The target is an anti-sigma regulatory factor from Streptomyces, annotated as a Ser/Thr protein kinase. The site is mostly helical, with acidic side chains surrounding a hydrophobic patch and a strand and loops along one edge. The binder is an antibody Fv. Every structure and outcome here comes from computation, and none has been measured.

Target sequence: MPFGGTAGRPALRARSRPPLRRTDFALPARAESVAKARRLVRGLLAGWGADEETCDTAALVVSELFTNTVVHTGSGSVVCELREETGSTAREGTPLRLEVCGRRPGPPTCPAPRTRLPQEEHGRGLLLVEAVSEAWGIRDVRGCGWSVWARLPAAAAER

Starting antibody: VH: EVKLVESGGGLVQPGGSRKLSCAASGFTFSRKRMAWVRQAPGKGPEWVAFIWYGGSKKYYADTVTGRFTISRENAKNTLYLEMSSLRSEDTAMYYCARWPISPGNFIGLDYWGQGTSVTVSS VL: DVVMTQTPLSLPVSLGDQASISCRSSQSLVSYNGNTYLHWYLQKPGQSPKLLIYKVSNRYSGVPDRFSGSGSGTDFTLKISRVEAEDLGVYFCSQELGVEPTFGGGTKLEIK

This is the structural model for those sequences.
């Protein structure tokens, strides 16, 4: 049946949509983990059928966010979450959200969040994340302190 | 092969308006971030504006904010720059360029068109 | 706002000479991922700029191995081991770490 066959009805639901994919992983909060985080993100996205530019973008972003978390928190481990999100309209592709937060290993020792966020630091802050992400931000995460997220455009690999 | 061909330049009086076009071929235009960069005679390039895949995110240099508008028509593989309130310091060669991420985690302006000249003269 | 400063402004050479061009940035160009987002372009007479070297030392596709880039932090160098006629033109460095790239003023490589 053609899509959208009658006026005044919602678009026909010809079939159920597959669930939006999501996964996470955790790694030690050390600079050495960044290369592994990149490889995990590339492997996950390749398995989801993403094109090479999407994989490259996500690998770049996870490197920046992971390292930012290692540098700016007293975390023992870093949790990375990758998930598909609904686009701004139902007809857009499936953008990706990559979110990174540190988990503290012991009693809280970090200062209260400053009014200046990572994007307010001059020089090497999260400038690349801003440059390559559709949007990015910081949110307060219970038990984690801060997380940093980025929304990335994505495209499927073509065969 | 990648091609970017700018058009729409010319002589304009101060305060005037001009719309530049850039026709793209040889790559998937709808999947590339695009930019305008200008170069005054004898000077280094100056970035003017960036635009994202679907046009939802746009950035402008402080020197052109409020006067220039970047846009794109992905169905026509065309990038635009609408310029208004033109000043003598806007005189330059205007290039469109693409801004990929790949390979080797490169971010930068990897291909520039031939340019179109805009001269703002009283 | 990252200022890129090139020296010299003009570099006269004979064909076959080695050439060396300097670029200094007002801030470090190193991102958290460890990459340094410093690029070099060549603009031949009457042409648009073409990417030559990306991320300090990586030659772009089709660039001969007589071109090499080096440096770290804020100080960078482009070298040409044996200058050929096709290498003449204006060389620009750039930083492209964020949404606002900036460029050096150029170094003109020309025949003595």
């Amino acid at each position: 049946m053609p899509f959208g066959g009658t006026a005044g009805r919602p678009a026909l639901r010809a079939r159920s949509r597959p669930p939006l994919r999501r996964t996470d992983f955790a790694l030690p909060a050390r600079a050495e983990s960044v290369a592994k985080a990149r490889r995990l993100v590339r492997g996950l996205l390749a398995g989801w059928g993403a094109d090479e530019e999407t994989c490259d973008t996500a690998a770049l972003v996870v490197s920046e966010l992971f390292t930012n978390t290692v540098v700016h928190t007293g975390s023992g481990s870093v949790v990375c979450e990758l998930r598909e999100e609904t686009g701004s309209t139902a007809r857009e592709g499936t953008p990706l959200r990559l979110e990174v937060c540190g988990r503290r290993p012991g009693p809280p020792t970090c200062p209260a969040p400053r009014t200046r966020l990572p994007q307010e630091e001059h020089g090497r802050g999260l400038l690349l994340v801003e440059a390559v992400s559709e949007a990015w931000g910081i949110r307060d995460v219970r038990g984690c302190g801060w997380s940093v997220w980025a929304r990335l455009p994505a495209a499927a690999a073509e065969r | 092969e990648v091609k970017l061909v700018e058009s729409g330049g010319g002589l304009v009086q101060p305060g005037g308006s001009r719309k530049l076009s850039c026709a793209a071929s040889g790559f998937t235009f709808s999947r590339k971030r695009m930019a305008w960069v200008r170069q005054a005679p004898g000077k280094g390039p100056e970035w003017v504006a960036f635009i994202w895949y679907g046009g939802s995110k746009k950035y402008y240099a402080d020197t052109v904010t409020g006067r220039f508008t970047i846009s794109r028509e992905n169905a026509k593989n065309t990038l635009y720059l609408e310029m208004s309130s033109l000043r003598s310091e806007d005189t330059a060669m205007y290039y469109c360029a693409r801004w990929p991420i790949s390979p080797g985690n490169f971010i930068g302006l990897d291909y520039w068109g031939q340019g179109t000249s805009v001269t703002v003269s009283s | 706002d990252v200022v890129m400063t090139q020296t010299p402004l003009s570099l006269p050479v004979s064909l076959g000479d080695q050439a060396s061009i300097s670029c200094r940035s007002s801030q470090s160009l190193v991102s958290y991922n460890g990459n340094t987002y410093l690029h070099w372009y060549l603009q031949k007479p009457g042409q648009s700029p073409k990417l030559l070297i990306y991320k300090v030392s990586n030659r772009y596709s089709g660039v001969p191995d007589r071109f090499s880039g080096s440096g770290s932090g804020t100080d960078f160098t482009l070298k040409i081991s044996r200058v050929e006629a096709e290498d003449l033109g204006v060389y620009f460095c750039s930083q492209e770490l964020g949404v606002e790239p900036t460029f050096g003023g150029g170094t003109k490589l020309e025949i003595k």

Antibody residues are marked HC (heavy chain) or LC (light chain) and numbered sequentially along each chain; unmarked residues belong to the target. Each mutant is compared with the parent, the best design so far.

## Two CDRs at once

What do HC W99V, HC I107P and LC V30A do together?

Prediction: Computed binding drops sharply, and no reliable pose emerges. Of the three original residues, only HC I107 in CDR-H3 has steady contacts, against L60 and L128. Proline may disturb that hydrophobic packing, though the other mutations could also reshape their loops.

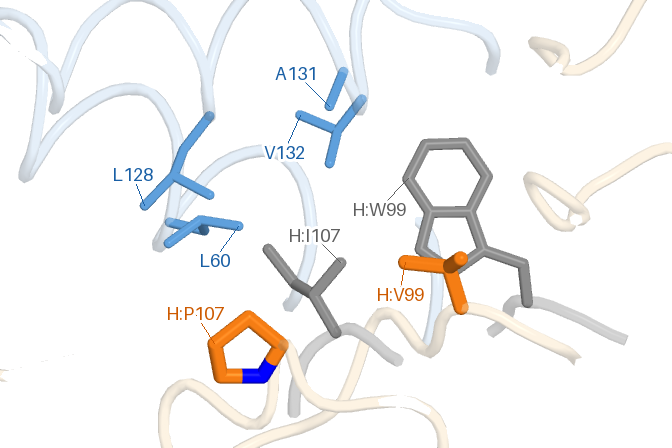
HC I107P and HC W99V near L60, L128, A131 and V132, with old side chains gray, new ones orange and target residues blue. These views use one predicted model apiece and draw its polar contacts as dashes; the text goes by what most predictions agree on, which may be fewer bonds.

## Leucine in CDR-L1

How does LC N33L fare?

Prediction: It is far inferior by the score and cannot be placed confidently. The asparagine hydrogen-bonds to E64 through both backbone and side chain. A branched, nonpolar leucine may fit poorly against that carboxylate.

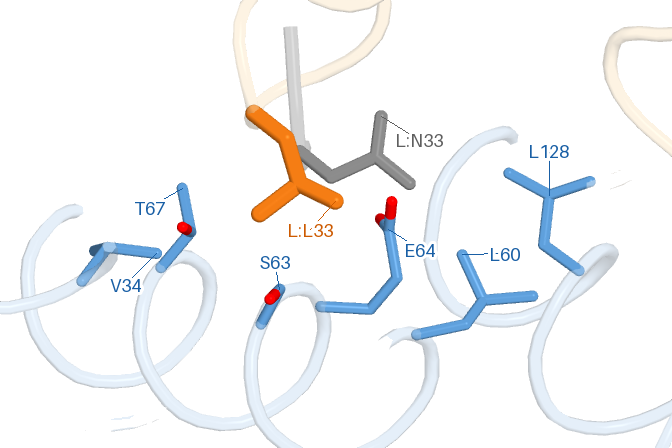
LC N33L beside S63, E64 and T67.

## Smaller light-chain residues

What about LC Y32S, LC N33A and LC P101S?

Prediction: Computed binding goes up, and this mutant becomes the parent. LC Y32 contacts E64, T67, N68, H72, G125 and L126, while serine only grazes E64 and T67. Alanine gives up the asparagine's hydrogen bonds and rests against S63 and E64. LC position 101 has no steady contact either way. Smaller residues may let CDR-L1 settle better, but no single mutation can take the credit.

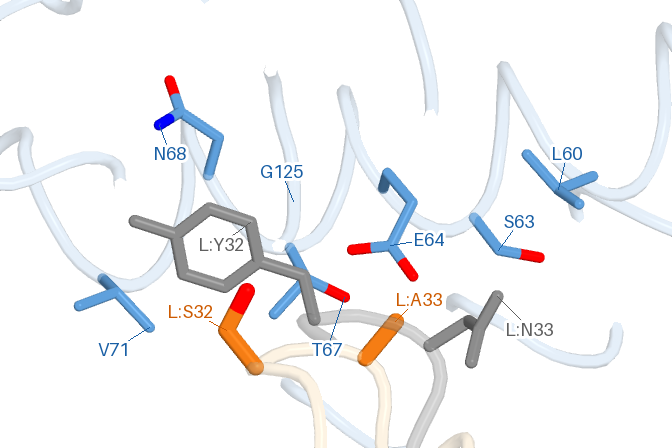
LC Y32S and LC N33A near S63, E64, T67 and N68.

## Asparagine in CDR-H3

Does HC I101N make a difference?

Prediction: Computed binding holds level, and the parent stays. Isoleucine lies against E53, D56, T57 and V132, whereas asparagine contacts just E53, with a hydrogen bond. The polar gain may offset the lost packing.

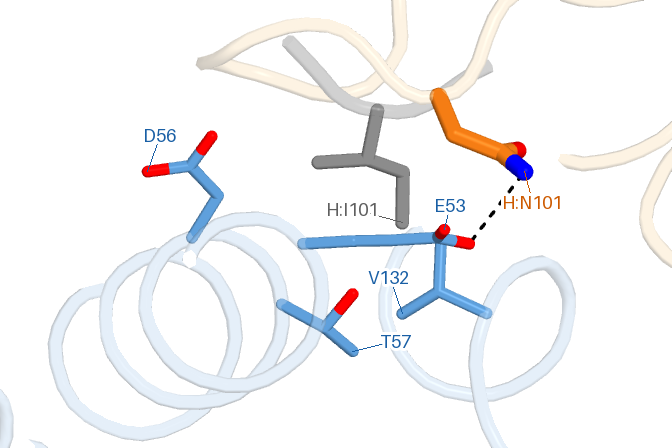
HC I101N with E53, D56, T57 and V132.

## A CDR-H2 pair

What follows from HC W52M and HC K57R?

Prediction: The pair is expected to hurt. Tryptophan covers A131 through E134 plus P153, while methionine reaches only V132 and S133. Arginine swaps lysine's hydrogen bond to the E130 backbone for a salt bridge with its side chain. Elsewhere, HC R31 loses A156 and E158. The cause cannot be pinned on either mutation.

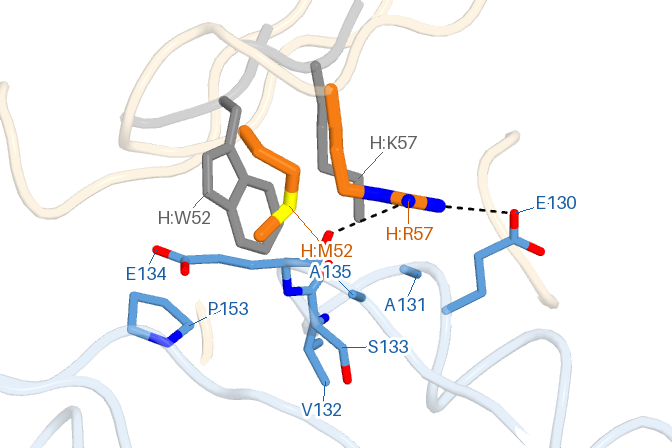
HC W52M and HC K57R near E130, V132, S133 and E134.

## Mutations in both chains

How do HC K57S, HC N105T and LC L29Y perform?

Prediction: Computed binding falls steeply, leaving no dependable pose. In the parent, HC K57 hydrogen-bonds to the backbone of E130 and S133, HC N105 meets L60, and LC L29 brushes R124. Serine is probably too short to replace lysine, though all three could contribute.

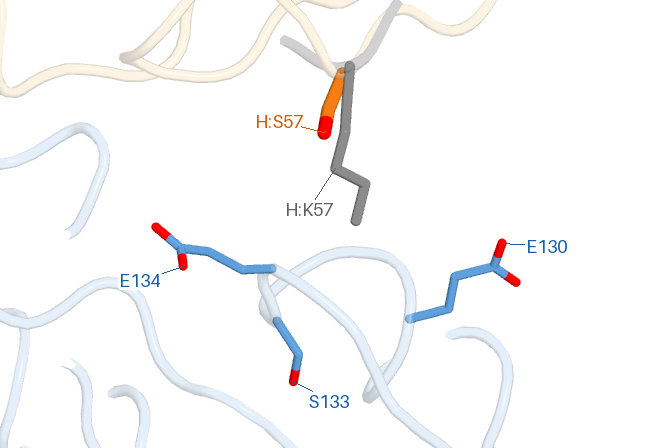
HC K57S near E130, S133 and E134, with the mutant laid onto the parent's pose.

## Glycine and histidine

What happens with HC Y53G and HC S102H?

Prediction: The mutant is much inferior by the score, and its placement is uncertain. HC Y53 hydrogen-bonds to E53 and packs against A90, R91 and P153; HC S102 skims D56. Glycine might loosen CDR-H2, or histidine might crowd CDR-H3.

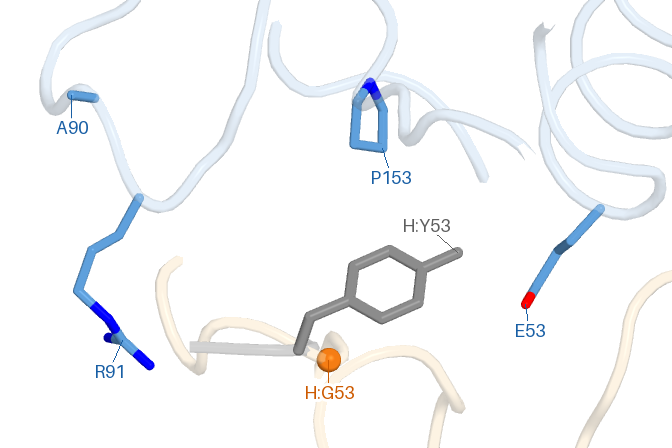
HC Y53G with E53, A90, R91 and P153.

## Across three loops

What is the effect of HC R31S, HC I101H and LC S32T?

Prediction: The score is about the same, so none is kept. Serine loses arginine's salt bridges to D51 and E158, histidine retains only E53, and threonine packs against T67. New contacts from HC Y59 to E130 and HC F106 to L128 may compensate.

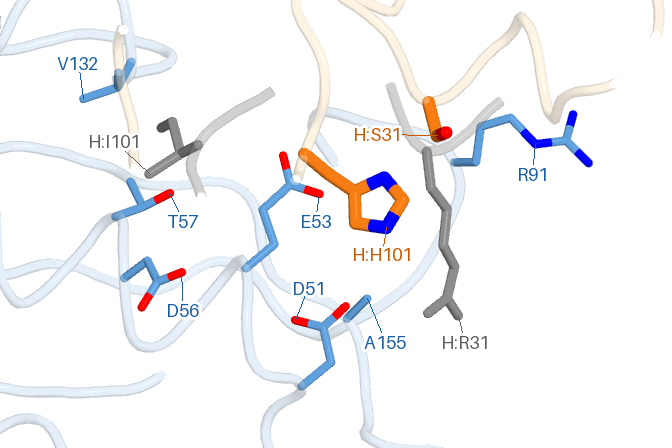
HC R31S and HC I101H near D51, E53, T57 and V132.

## Proline and arginine

Where do HC K32P and LC S32R lead?

Prediction: They are expected to hurt badly, and no convincing pose results. Proline removes lysine's salt bridge to E53 and could bend CDR-H1. Arginine puts a long, charged chain where serine hardly meets E64 and T67. That bridge also vanishes in mutants that score level, so its loss alone seems an incomplete explanation.

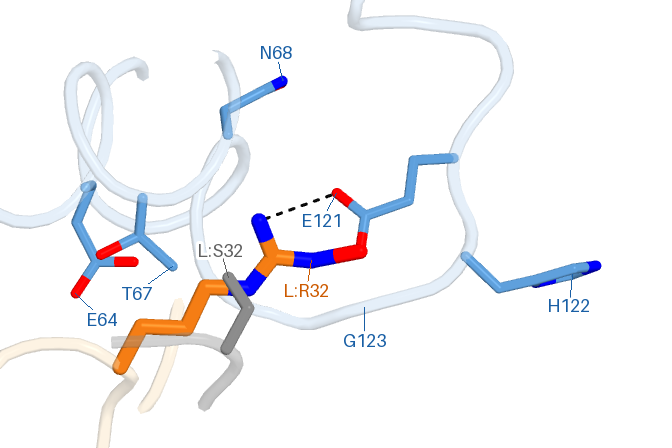
LC S32R near E64, T67 and N68.

## Three polar replacements

How about HC W52Y, LC N35H and LC V99S?

Prediction: Computed binding goes down. Tyrosine hydrogen-bonds to the backbone of V132, S133 and E134 but loses A131 and P153. Histidine touches R38, S63 and E64 only lightly, and serine weakens valine's contact with A131. The new hydrogen bonds apparently do not cover the combined cost.

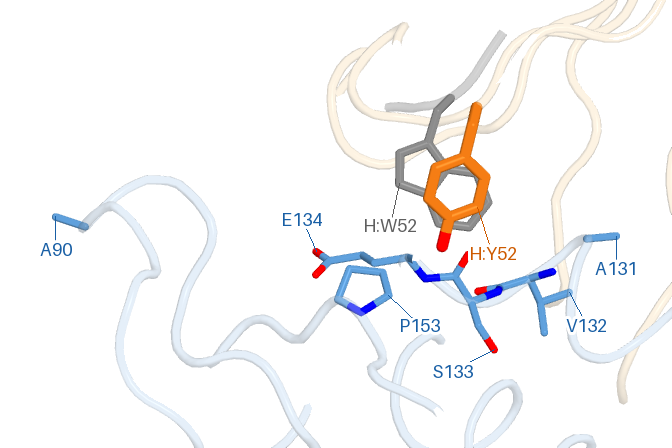
HC W52Y with A131, V132, S133, E134 and P153.

## Two CDR-H2 aromatics

What do HC W52S and HC Y59H bring?

Prediction: Computed binding plunges, with no trustworthy pose. Serine removes the ring lying over A131 through E134, while HC Y59 has no steady contact in this parent. These contacts do not reveal which mutation matters.

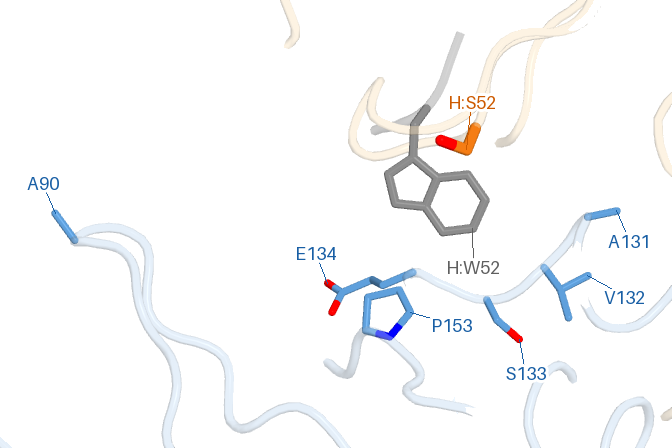
HC W52S near V132, E134 and P153.

## Glutamine in CDR-H2

What does HC Y53Q do alone?

Prediction: It is superior by the score and becomes the parent. Glutamine abandons tyrosine's contacts with E53, A90 and R91 and just brushes P153. Meanwhile HC R33 gains a salt bridge to E53, HC Y59 hydrogen-bonds to E130, and HC W99 reaches A131. Removing the ring may free E53 for a charged partner.

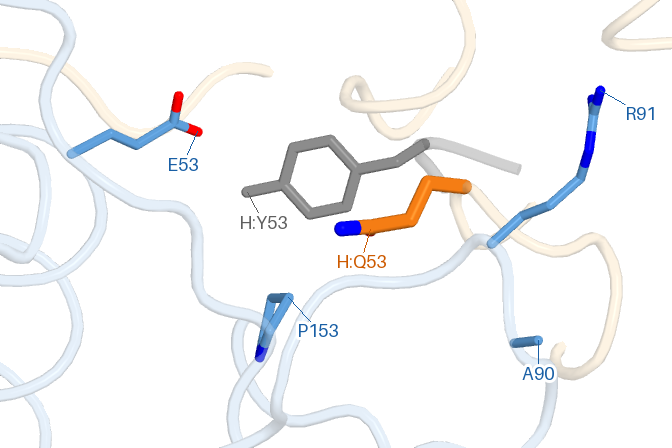
HC Y53Q with E53, A90, R91 and P153.

## Phenylalanine and aspartate

Do HC W52F and LC Q27D shift anything?

Prediction: Computed binding is essentially unchanged, and the parent stays. Phenylalanine keeps tryptophan's contacts and adds A131. Aspartate turns a glancing contact with R124 into a salt bridge, which may be too exposed to add much.

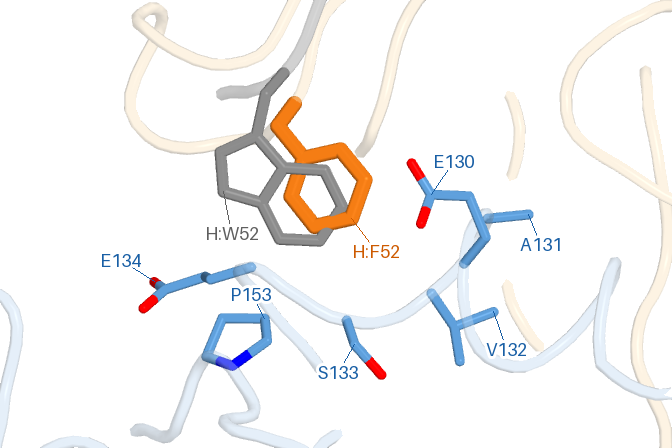
HC W52F near A131, V132, E134 and P153.

## Two amides

What comes of HC W52N and HC P103Q?

Prediction: The pair is expected to help and becomes the parent. Asparagine only grazes E134, and HC R33 now packs against V132 and hydrogen-bonds to its backbone. HC P103 hardly touches D56, but glutamine's backbone hydrogen-bonds to R38 and D56. Replacing proline frees a backbone NH, which may contribute, although neither mutation is tested alone.

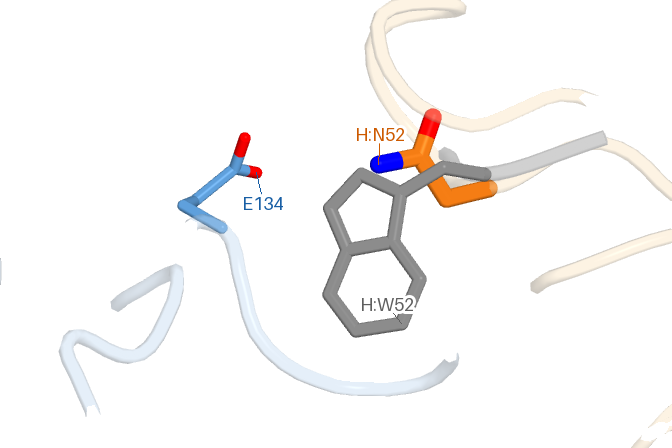
HC W52N beside E134, with the old binder laid onto the new pose.

## Histidine, methionine and threonine

How do HC K32H, HC F106M and LC Q27T compare?

Prediction: This mutant is inferior by the score. Histidine loses the salt bridge to E53, methionine packs against L128 where phenylalanine skimmed L60, and threonine still just brushes R124. The lost charge is a plausible but unproven cause.

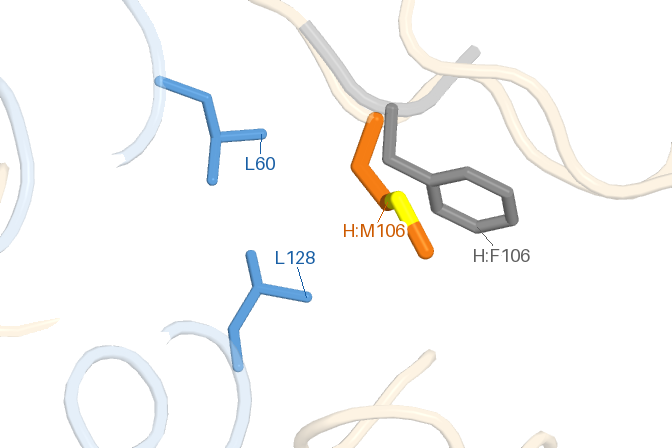
HC F106M with L60 and L128.

## Moving a tyrosine

What results from LC S31Y and LC Y37L?

Prediction: Computed binding declines. The new tyrosine packs against E64, G125 and L128 and hydrogen-bonds to the G125 backbone, where serine made little contact. Leucine, however, loses the old tyrosine's hydrogen bond to E64 and its packing against L128. HC W99 and LC A33 also lose contacts, suggesting the two ring positions are not interchangeable.

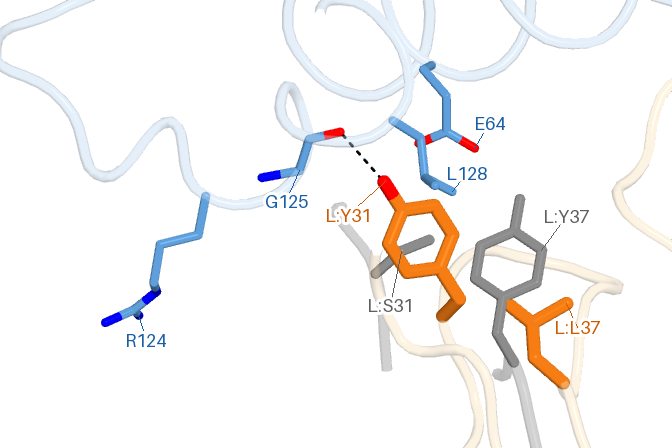
LC S31Y and LC Y37L near E64, R124, G125 and L128.

## What this target wants

The best design carries HC W52N, HC Y53Q, HC P103Q, LC Y32S, LC N33A and LC P101S. It is far superior to the start by the score, with a confidently predicted interface.

Best design: VH: EVKLVESGGGLVQPGGSRKLSCAASGFTFSRKRMAWVRQAPGKGPEWVAFINQGGSKKYYADTVTGRFTISRENAKNTLYLEMSSLRSEDTAMYYCARWPISQGNFIGLDYWGQGTSVTVSS VL: DVVMTQTPLSLPVSLGDQASISCRSSQSLVSSAGNTYLHWYLQKPGQSPKLLIYKVSNRYSGVPDRFSGSGSGTDFTLKISRVEAEDLGVYFCSQELGVESTFGGGTKLEIK

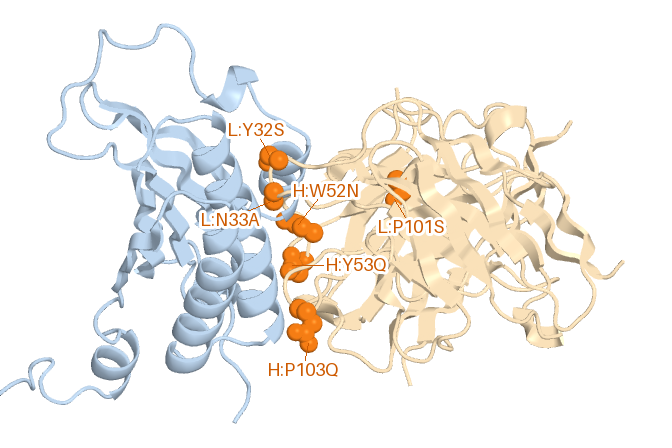
The whole complex, with the target pale blue, the binder pale orange and side chains that differ from the start as orange spheres.

The predictions favor positive charge facing the acidic edge: HC R31 pairs with D51, and HC K32 and HC R33 with E53. HC K57 reaches the backbone of E130 and S133. Nonpolar surface from HC W99, HC I101, LC Y37, LC L97 and LC V99 covers L60, L127, L128, A131 and V132, although HC position 101 tolerates polar residues.

They also favor hydrogen bonds from LC N35 and LC Y37 to E64, and from the backbone of HC Q103 and HC G104 to R38 and D56. Small residues suit LC positions 32 and 33, and glutamine suits HC position 53. Asparagine works at HC position 52, at least alongside HC Q103.

The clearest thing to avoid is leucine at LC position 33. New CDR prolines and replacements of HC K32, HC K57 or LC Y37 also fare poorly in the predictions, though only ever in combination with other mutations.